Substitutions in a nanobody designed against SixA

The target is the phosphohistidine phosphatase SixA from Flavobacteriales.

Target sequence: MKELILFRHGKSRWDEQVEDHHRSINDRGIERTTAVAQYLQIHQDLNDYTLYSSTAKRAKQTAEISASIWSKKEIIYDEKLYTFSTSELVKWIKTIPTQNKIILFGHNPCFTHFINTFTDDYLDNLWTSGVAIMQFEQVEWSKLRKGKLKHLVNPKEILI

Starting nanobody, numbered sequentially along the chain: QVQLVESGGGLVQAGGSLRLSCAASGYTSGIALMGWFRQAPGKEREGVAAMLLRSGKPLYADSVKGRFTISRDKGKNTVYLQMDSLKPEDTATYYCAAFDTKLLGPGGLQWGQGTQVTVSS

A model of the two together, with the target as the first chain:
Amino acid sequence: MKELILFRHGKSRWDEQVEDHHRSINDRGIERTTAVAQYLQIHQDLNDYTLYSSTAKRAKQTAEISASIWSKKEIIYDEKLYTFSTSELVKWIKTIPTQNKIILFGHNPCFTHFINTFTDDYLDNLWTSGVAIMQFEQVEWSKLRKGKLKHLVNPKEILI
Amino acid sequence: QVQLVESGGGLVQAGGSLRLSCAASGYTSGIALMGWFRQAPGKEREGVAAMLLRSGKPLYADSVKGRFTISRDKGKNTVYLQMDSLKPEDTATYYCAAFDTKLLGPGGLQWGQGTQVTVSS
């Protein structure tokens, strides 16, 4: 059983004069990411998950907040995860060799499109700081097929 | 660095109540979340309740929702856990934890030393 968690980066700032790769998350993004990460800490067993992140600053910040809350010691950064393309995301996922449980910090639209392609569910949009938890029956990531969307975490719904 | 000091643990009969306190001192301006974890002997530490300090919004584990209430003092860096309708399965060491957005890194939350809660039948 393979498990994949997609964690979209927190909401970006608009007041920086930087290239997209270097854009930071804003205060709302920090709050929503903190809330979602703590929600997962309470409601999901995260012990066996390996953390991967896009190298974009906003994804790094989202991953660091989350890893701090989850007491995870390692985040694996990969430039190839800085992608908006669903085909590039799928290609990357199929290269994962042995880990059964993966968390990816990354970007739309490829995260939303991946969910719609690889589950029987349909989303208009995976929110910033939003999370999708999916399970796949394939033994190897290289043989990825349709799986199940187990849980969808909307930051607005957990902020009362 | 932040220091966390818990108090209010003890022995109580099932159905009873306890109130835990956690006082934070030191550099507290970057704390975005304070909360409570618990660990029973032979079990992994689990999250119980947390408060997002900017919004004041609480999060609860399903096992304590409706029985436990997290709150804080305005103007103090102290959070409380009111524990009502206690059950023997709530017996654990309760740890206060804080997340500081200015101290990001692998390795986790800032932790208190813990306070024992024992619920007898």

All structures and outcomes here are a model's predictions, and none comes from an experiment.

The first design makes the substitution F99T in the binder's CDR3, where Phe99 rests against the target's Thr34, Ile65, Ser68 and Ile69. It scores far below the starting nanobody, which remains the incumbent. The model cannot place it reliably, probably because a small, polar side chain is a poor partner for the two isoleucines.

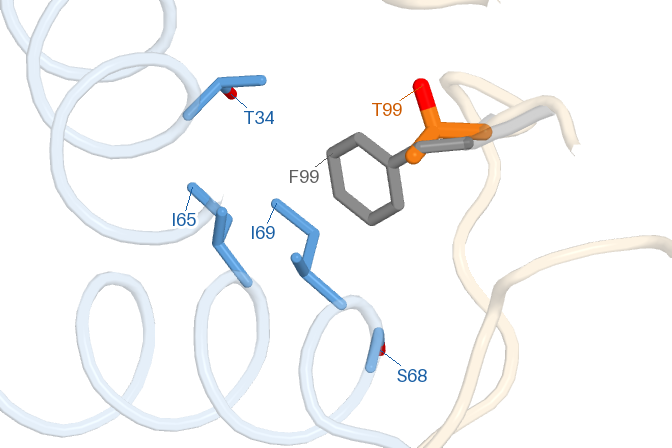
F99T laid onto the earlier pose, with the old side chain gray, the new one orange, and target residues Thr34, Ile65, Ser68 and Ile69 blue. These views use one predicted model apiece and draw its polar contacts as dashes; some don't hold up in repeat predictions, and the text doesn't count them.

The second design combines A32I in CDR1, P58E in CDR2 and L109Q in CDR3. Ala32 and Pro58 have no consistent partners, while Leu109 touches target Ile69 and shares a backbone hydrogen bond with target Ser68. The modelled interface improves, and all three substitutions pass into the new incumbent. Ile32 reaches target Glu31 and Thr34, Glu58 makes no steady contact, and Gln109 leans on and bonds to target Ser68. Binder Glu44 and Leu59 also pick up target Asn47 and Ile42, respectively. Added packing may explain the gain, though no substitution is tested alone.

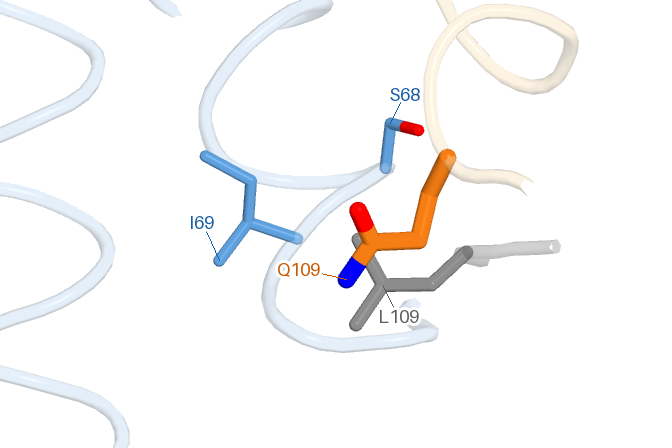
L109Q beside target Ser68 and Ile69.

Next comes L33F in CDR1, replacing a leucine that lies against target Thr34 and Gln38. By the model, this design is far less likely to bind than the incumbent. No dependable pose emerges, which suggests that a rigid aromatic ring does not fit where leucine meets this helix.

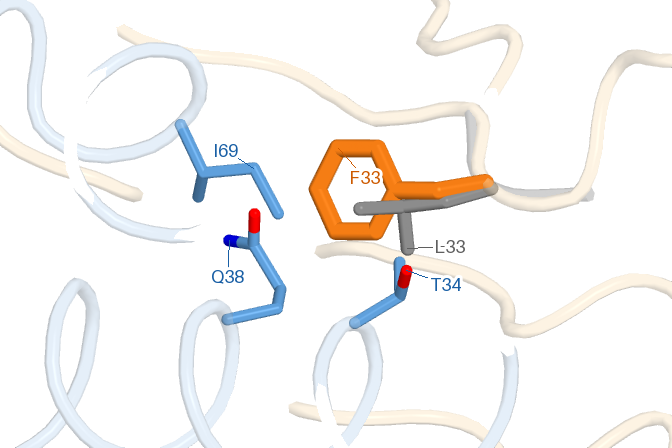
L33F laid onto the earlier pose, with target Thr34, Gln38 and Ile69.

K57V changes a CDR2 lysine that touches Ile158, near the target's C-terminus. The design scores about level with the incumbent and is not kept. Val57 contacts target Leu159 instead, and binder Gln109 loses its hold on target Ser68. One nonpolar contact seems to stand in for another, so the lysine's charge appears dispensable here.

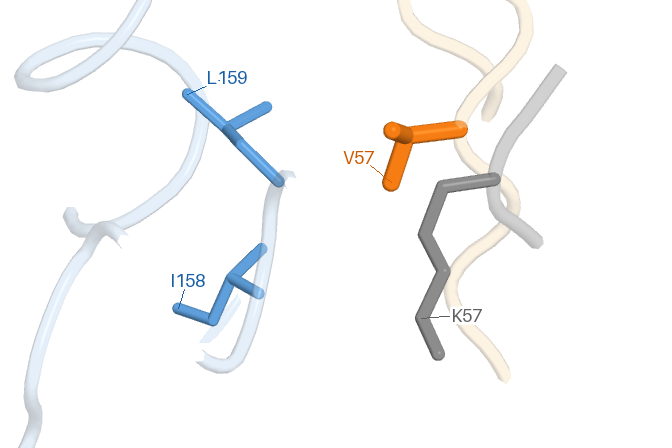
K57V beside target Ile158 and Leu159.

The fifth design joins L33M, F99Y and G105R. On the target, Leu33 meets Thr34 and Gln38, Phe99 covers Thr34, Ile65 and Ile69, and the backbone of CDR3's Gly105 bonds to Ser68. The combination is computed to be strongly unfavorable. Without a trustworthy pose, the cause stays open: tyrosine may bury a hydroxyl among nonpolar groups, arginine may crowd the loop, or methionine may fit less well than leucine.

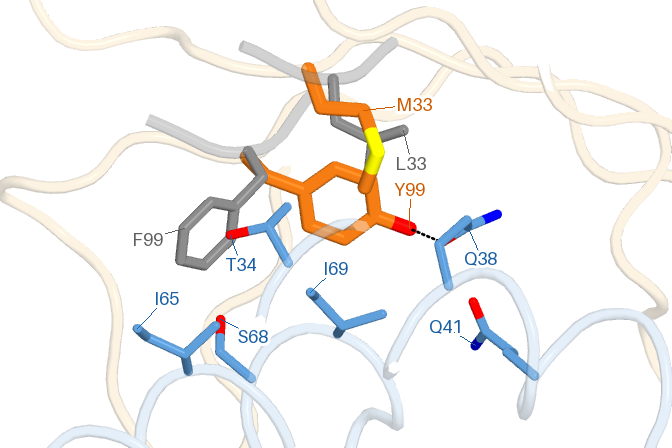
F99Y and L33M with target Thr34, Gln38, Gln41, Ile65, Ser68 and Ile69.

The sixth design carries I32V, L59M and F99V. Ile32 touches target Glu31 and Thr34, CDR2's Leu59 touches target Gln38, Tyr39 and Ile42, and Phe99 touches target Thr34, Ile65 and Ile69. Together they are predicted to stabilize the complex, and this design becomes the incumbent. Val32 only grazes target Thr34, Met59 lies along target Ala35, Gln38 and Tyr39, and Val99 keeps target Ile69, which binder Leu33 now also reaches. The credit cannot be divided. Still, valine is about the size of threonine, so the F99T result may reflect polarity more than lost bulk, although the backgrounds differ.

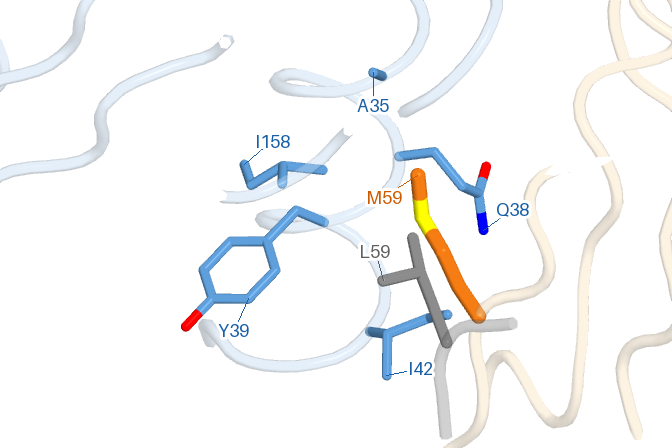
L59M among target Ala35, Gln38, Tyr39, Ile42 and Ile158.

Three CDR3 substitutions follow: V99A, L103F and G105S. Val99 sits on target Ile69, Leu103 brushes target Ser68, and the Gly105 backbone bonds to target Glu64 and Ser68. The modelled interface deteriorates sharply. The binder shifts, leaving Ala99 only a faint contact with target Thr34 and Phe103 no steady partner. Ser105 retains just the bond to target Ser68, and CDR2 loses hydrogen bonds to target Glu31, Ile158 and Ile160. Alanine may be too short, and serine may disturb a loop shape that suits glycine.

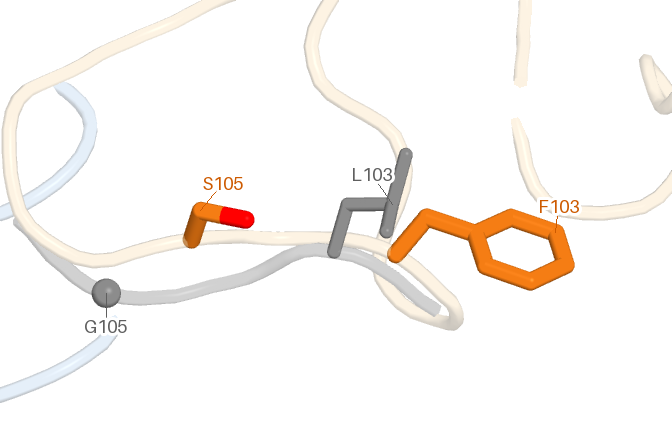
G105S and L103F, with the old binder laid onto the new pose and no target residue near enough to draw.

V32I alters the CDR1 valine that skims target Thr34. This design scores above the incumbent and takes its place. Ile32 settles more fully against that threonine. Because the substitution stands alone, the gain belongs to it, most likely through the extra reach of one carbon.

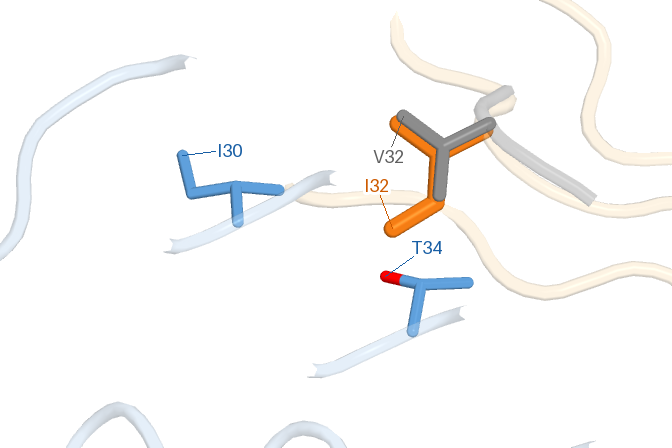
V32I beside target Ile30 and Thr34.

S55H replaces a CDR2 serine that hydrogen-bonds to target Glu31. Predicted binding is essentially unchanged, and the incumbent keeps its serine. His55 touches target Glu31 and Leu159 and bonds to the latter's backbone, while binder Leu52 loses contact with target Glu31. The gains and losses plausibly cancel.

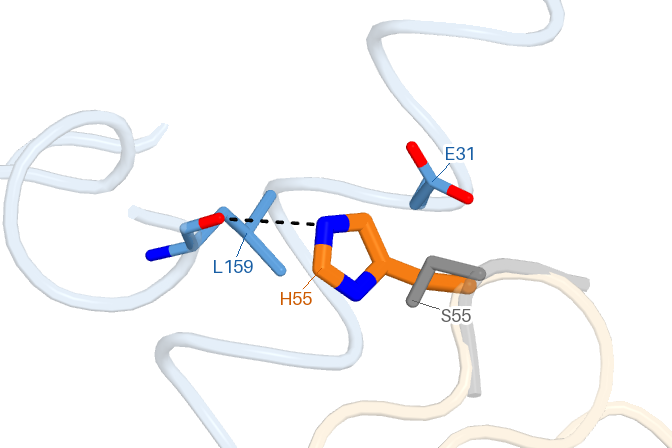
S55H with target Glu31 and Leu159.

The tenth design brings together I32L, L103R and G105A. Ile32 rests on target Thr34, Leu103 lightly touches target Ser68, and Gly105 bonds to target Glu64 and Ser68. The model finds it less likely to bind than the incumbent. Leu32 moves to target Ile30, and Arg103 stays peripheral. Ala105 loses both hydrogen bonds, and its neighbors Leu104 and Pro106 let go of target Glu64 and Glu74, respectively. Even a methyl group at binder position 105 may unseat the loop, though the other substitutions could contribute.

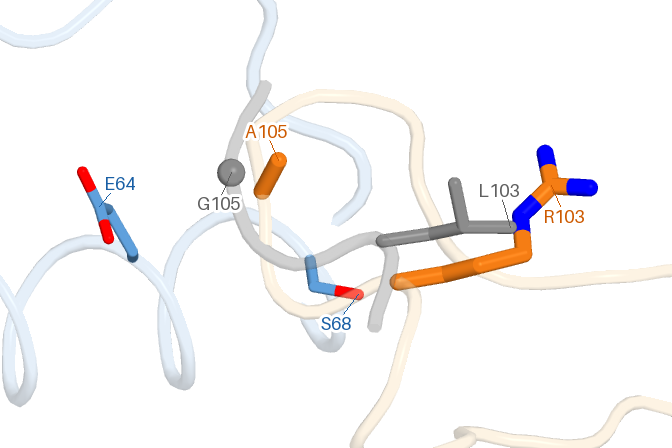
G105A and L103R near target Glu64 and Ser68.

Another design combines L33F, S55A and K57W. Leu33 contacts target Thr34, Gln38 and Ile69, Ser55 bonds to target Glu31, and Lys57 bonds to the backbone of target Ile158 while touching Leu159. The set is predicted to destabilize the complex severely, and no reliable arrangement is found. L33F did the same alone and may be explanation enough, so little can be concluded about the other two.

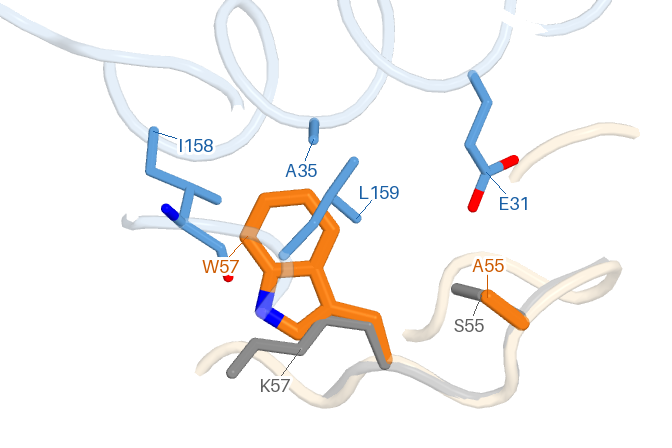
K57W and S55A laid onto the earlier pose, with target Glu31, Ala35, Ile158 and Leu159.

The twelfth design makes I32V, L52Y and L104V. Ile32 meets target Thr34, CDR2's Leu52 spans target Glu31, Thr34 and Ala35, and CDR3's Leu104 lies on target Glu64 and Ile65. It scores far below the incumbent, with its placement left uncertain. Val32 allowed a defined pose earlier, so suspicion falls mainly on a tyrosine too bulky for position 52 or a valine too short for position 104.

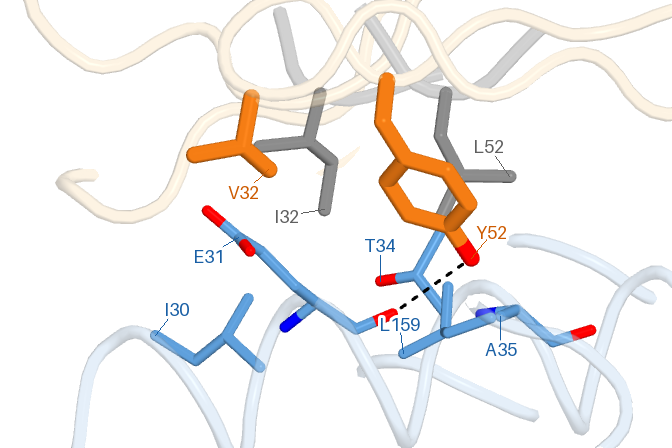
L52Y and I32V with target Ile30, Glu31, Thr34, Ala35 and Leu159.

S55D, G105L and G107S each replace a hydrogen-bonding residue: Ser55 pairs with target Glu31, Gly105 with target Glu64 and Ser68, and Gly107 with the backbone of target Lys72. This design is computed to be highly unfavorable. The pose moves, Asp55 and Leu105 have no lasting contacts, and Ser107 merely brushes target Ser68. A new salt bridge from binder Arg54 to target Glu31 does not compensate. Aspartate may be repelled by that glutamate, and side chains in place of the glycines may keep CDR3 from approaching closely.

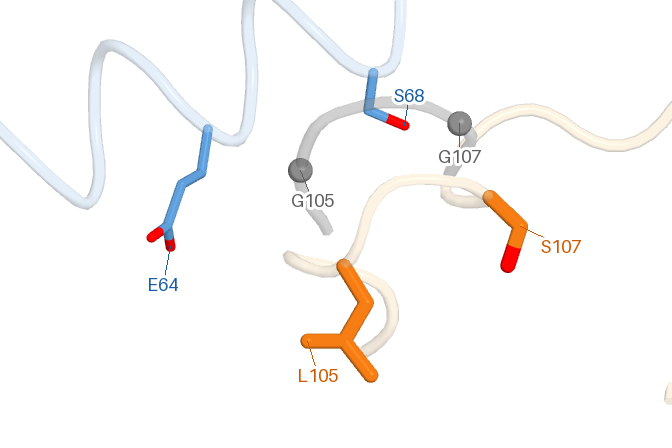
G105L and G107S with target Glu64 and Ser68.

The next design carries S55Y, K57M and V99W. Ser55 bonds to target Glu31, Lys57 engages target Ile158 and Leu159, and Val99 touches target Ile69. Binding becomes much less likely, by the model, and no pose is convincing. Positions 55 and 57 each tolerated a different single substitution, so an oversized tryptophan at 99 is the likeliest cause, though it is not isolated.

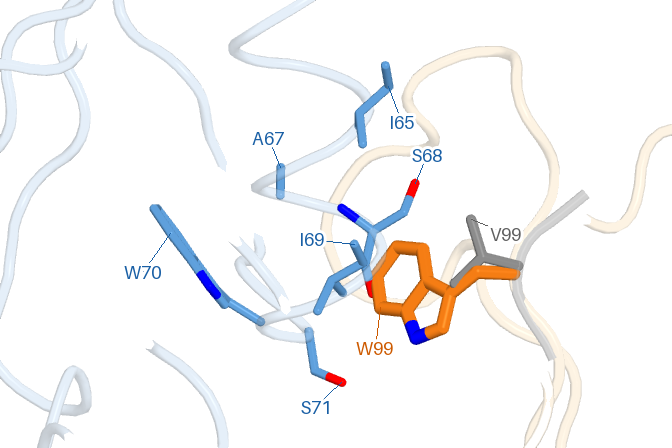
V99W laid onto the earlier pose, with target Ile65, Ala67, Ser68, Ile69, Trp70 and Ser71.

The fifteenth design combines L33Y, G105Q and Q109Y. Leu33 sits against target Thr34, Gln38 and Ile69, Gly105 bonds to target Glu64 and Ser68, and Gln109 touches target Ile69 and bonds to Ser71. It scores far below the incumbent. The model settles on no pose, so contacts offer no explanation, but the result fits the earlier trouble with a ring at binder position 33 and side chains at 105.

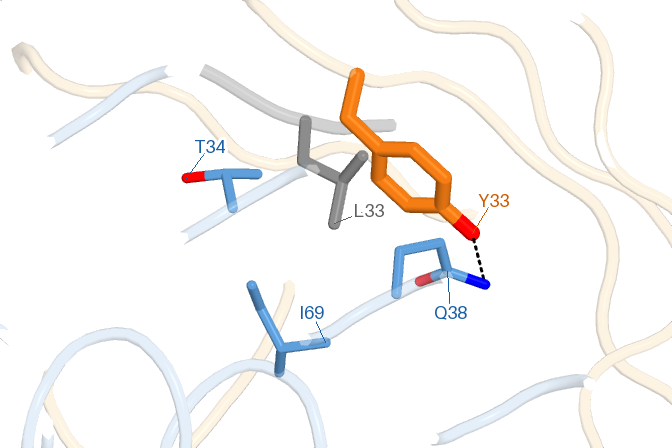
L33Y beside target Thr34, Gln38 and Ile69.

The best design overall is the eighth, which differs from the start by A32I, P58E, L59M, F99V and L109Q. It scores far above the starting nanobody, and its interface is predicted with confidence.

Its sequence: QVQLVESGGGLVQAGGSLRLSCAASGYTSGIILMGWFRQAPGKEREGVAAMLLRSGKEMYADSVKGRFTISRDKGKNTVYLQMDSLKPEDTATYYCAAVDTKLLGPGGQQWGQGTQVTVSS

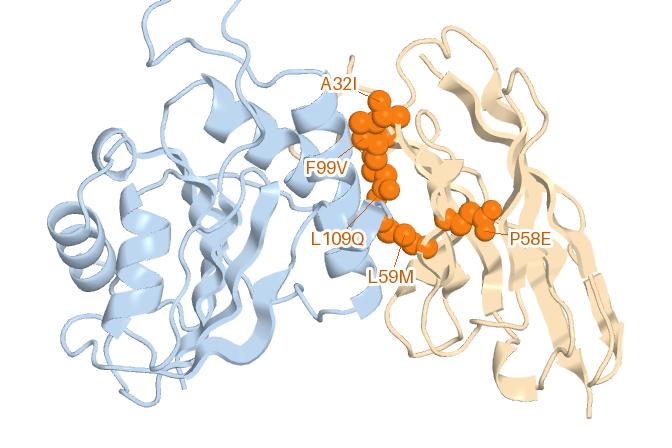
The whole final complex, with the target pale blue, the binder pale orange and the side chains that differ from the start as orange spheres.

The predictions favor medium-sized, nonpolar side chains against the target helices bearing Thr34, Gln38 and Ile69. Binder Ile32, Leu33, Leu52, Met59, Val99 and Leu104 carry this packing. The cleanest evidence supports isoleucine over valine at 32, leucine over phenylalanine at 33, and avoiding threonine at 99. Designs with tyrosine at 33 or 52, or with alanine, tyrosine or tryptophan at 99, also fare badly, though always alongside other substitutions.

They also favor keeping binder Gly105 and Gly107, whose backbones bond to target Glu64, Ser68 and Lys72, with Gln109 adding a bond to target Ser71. Every design that replaces Gly105 scores lower, although none changes it alone. Binder positions 55 and 57, near the target's C-terminus, look more permissive, accepting histidine and valine respectively without predicted gain, but an acidic side chain facing target Glu31 is probably best avoided.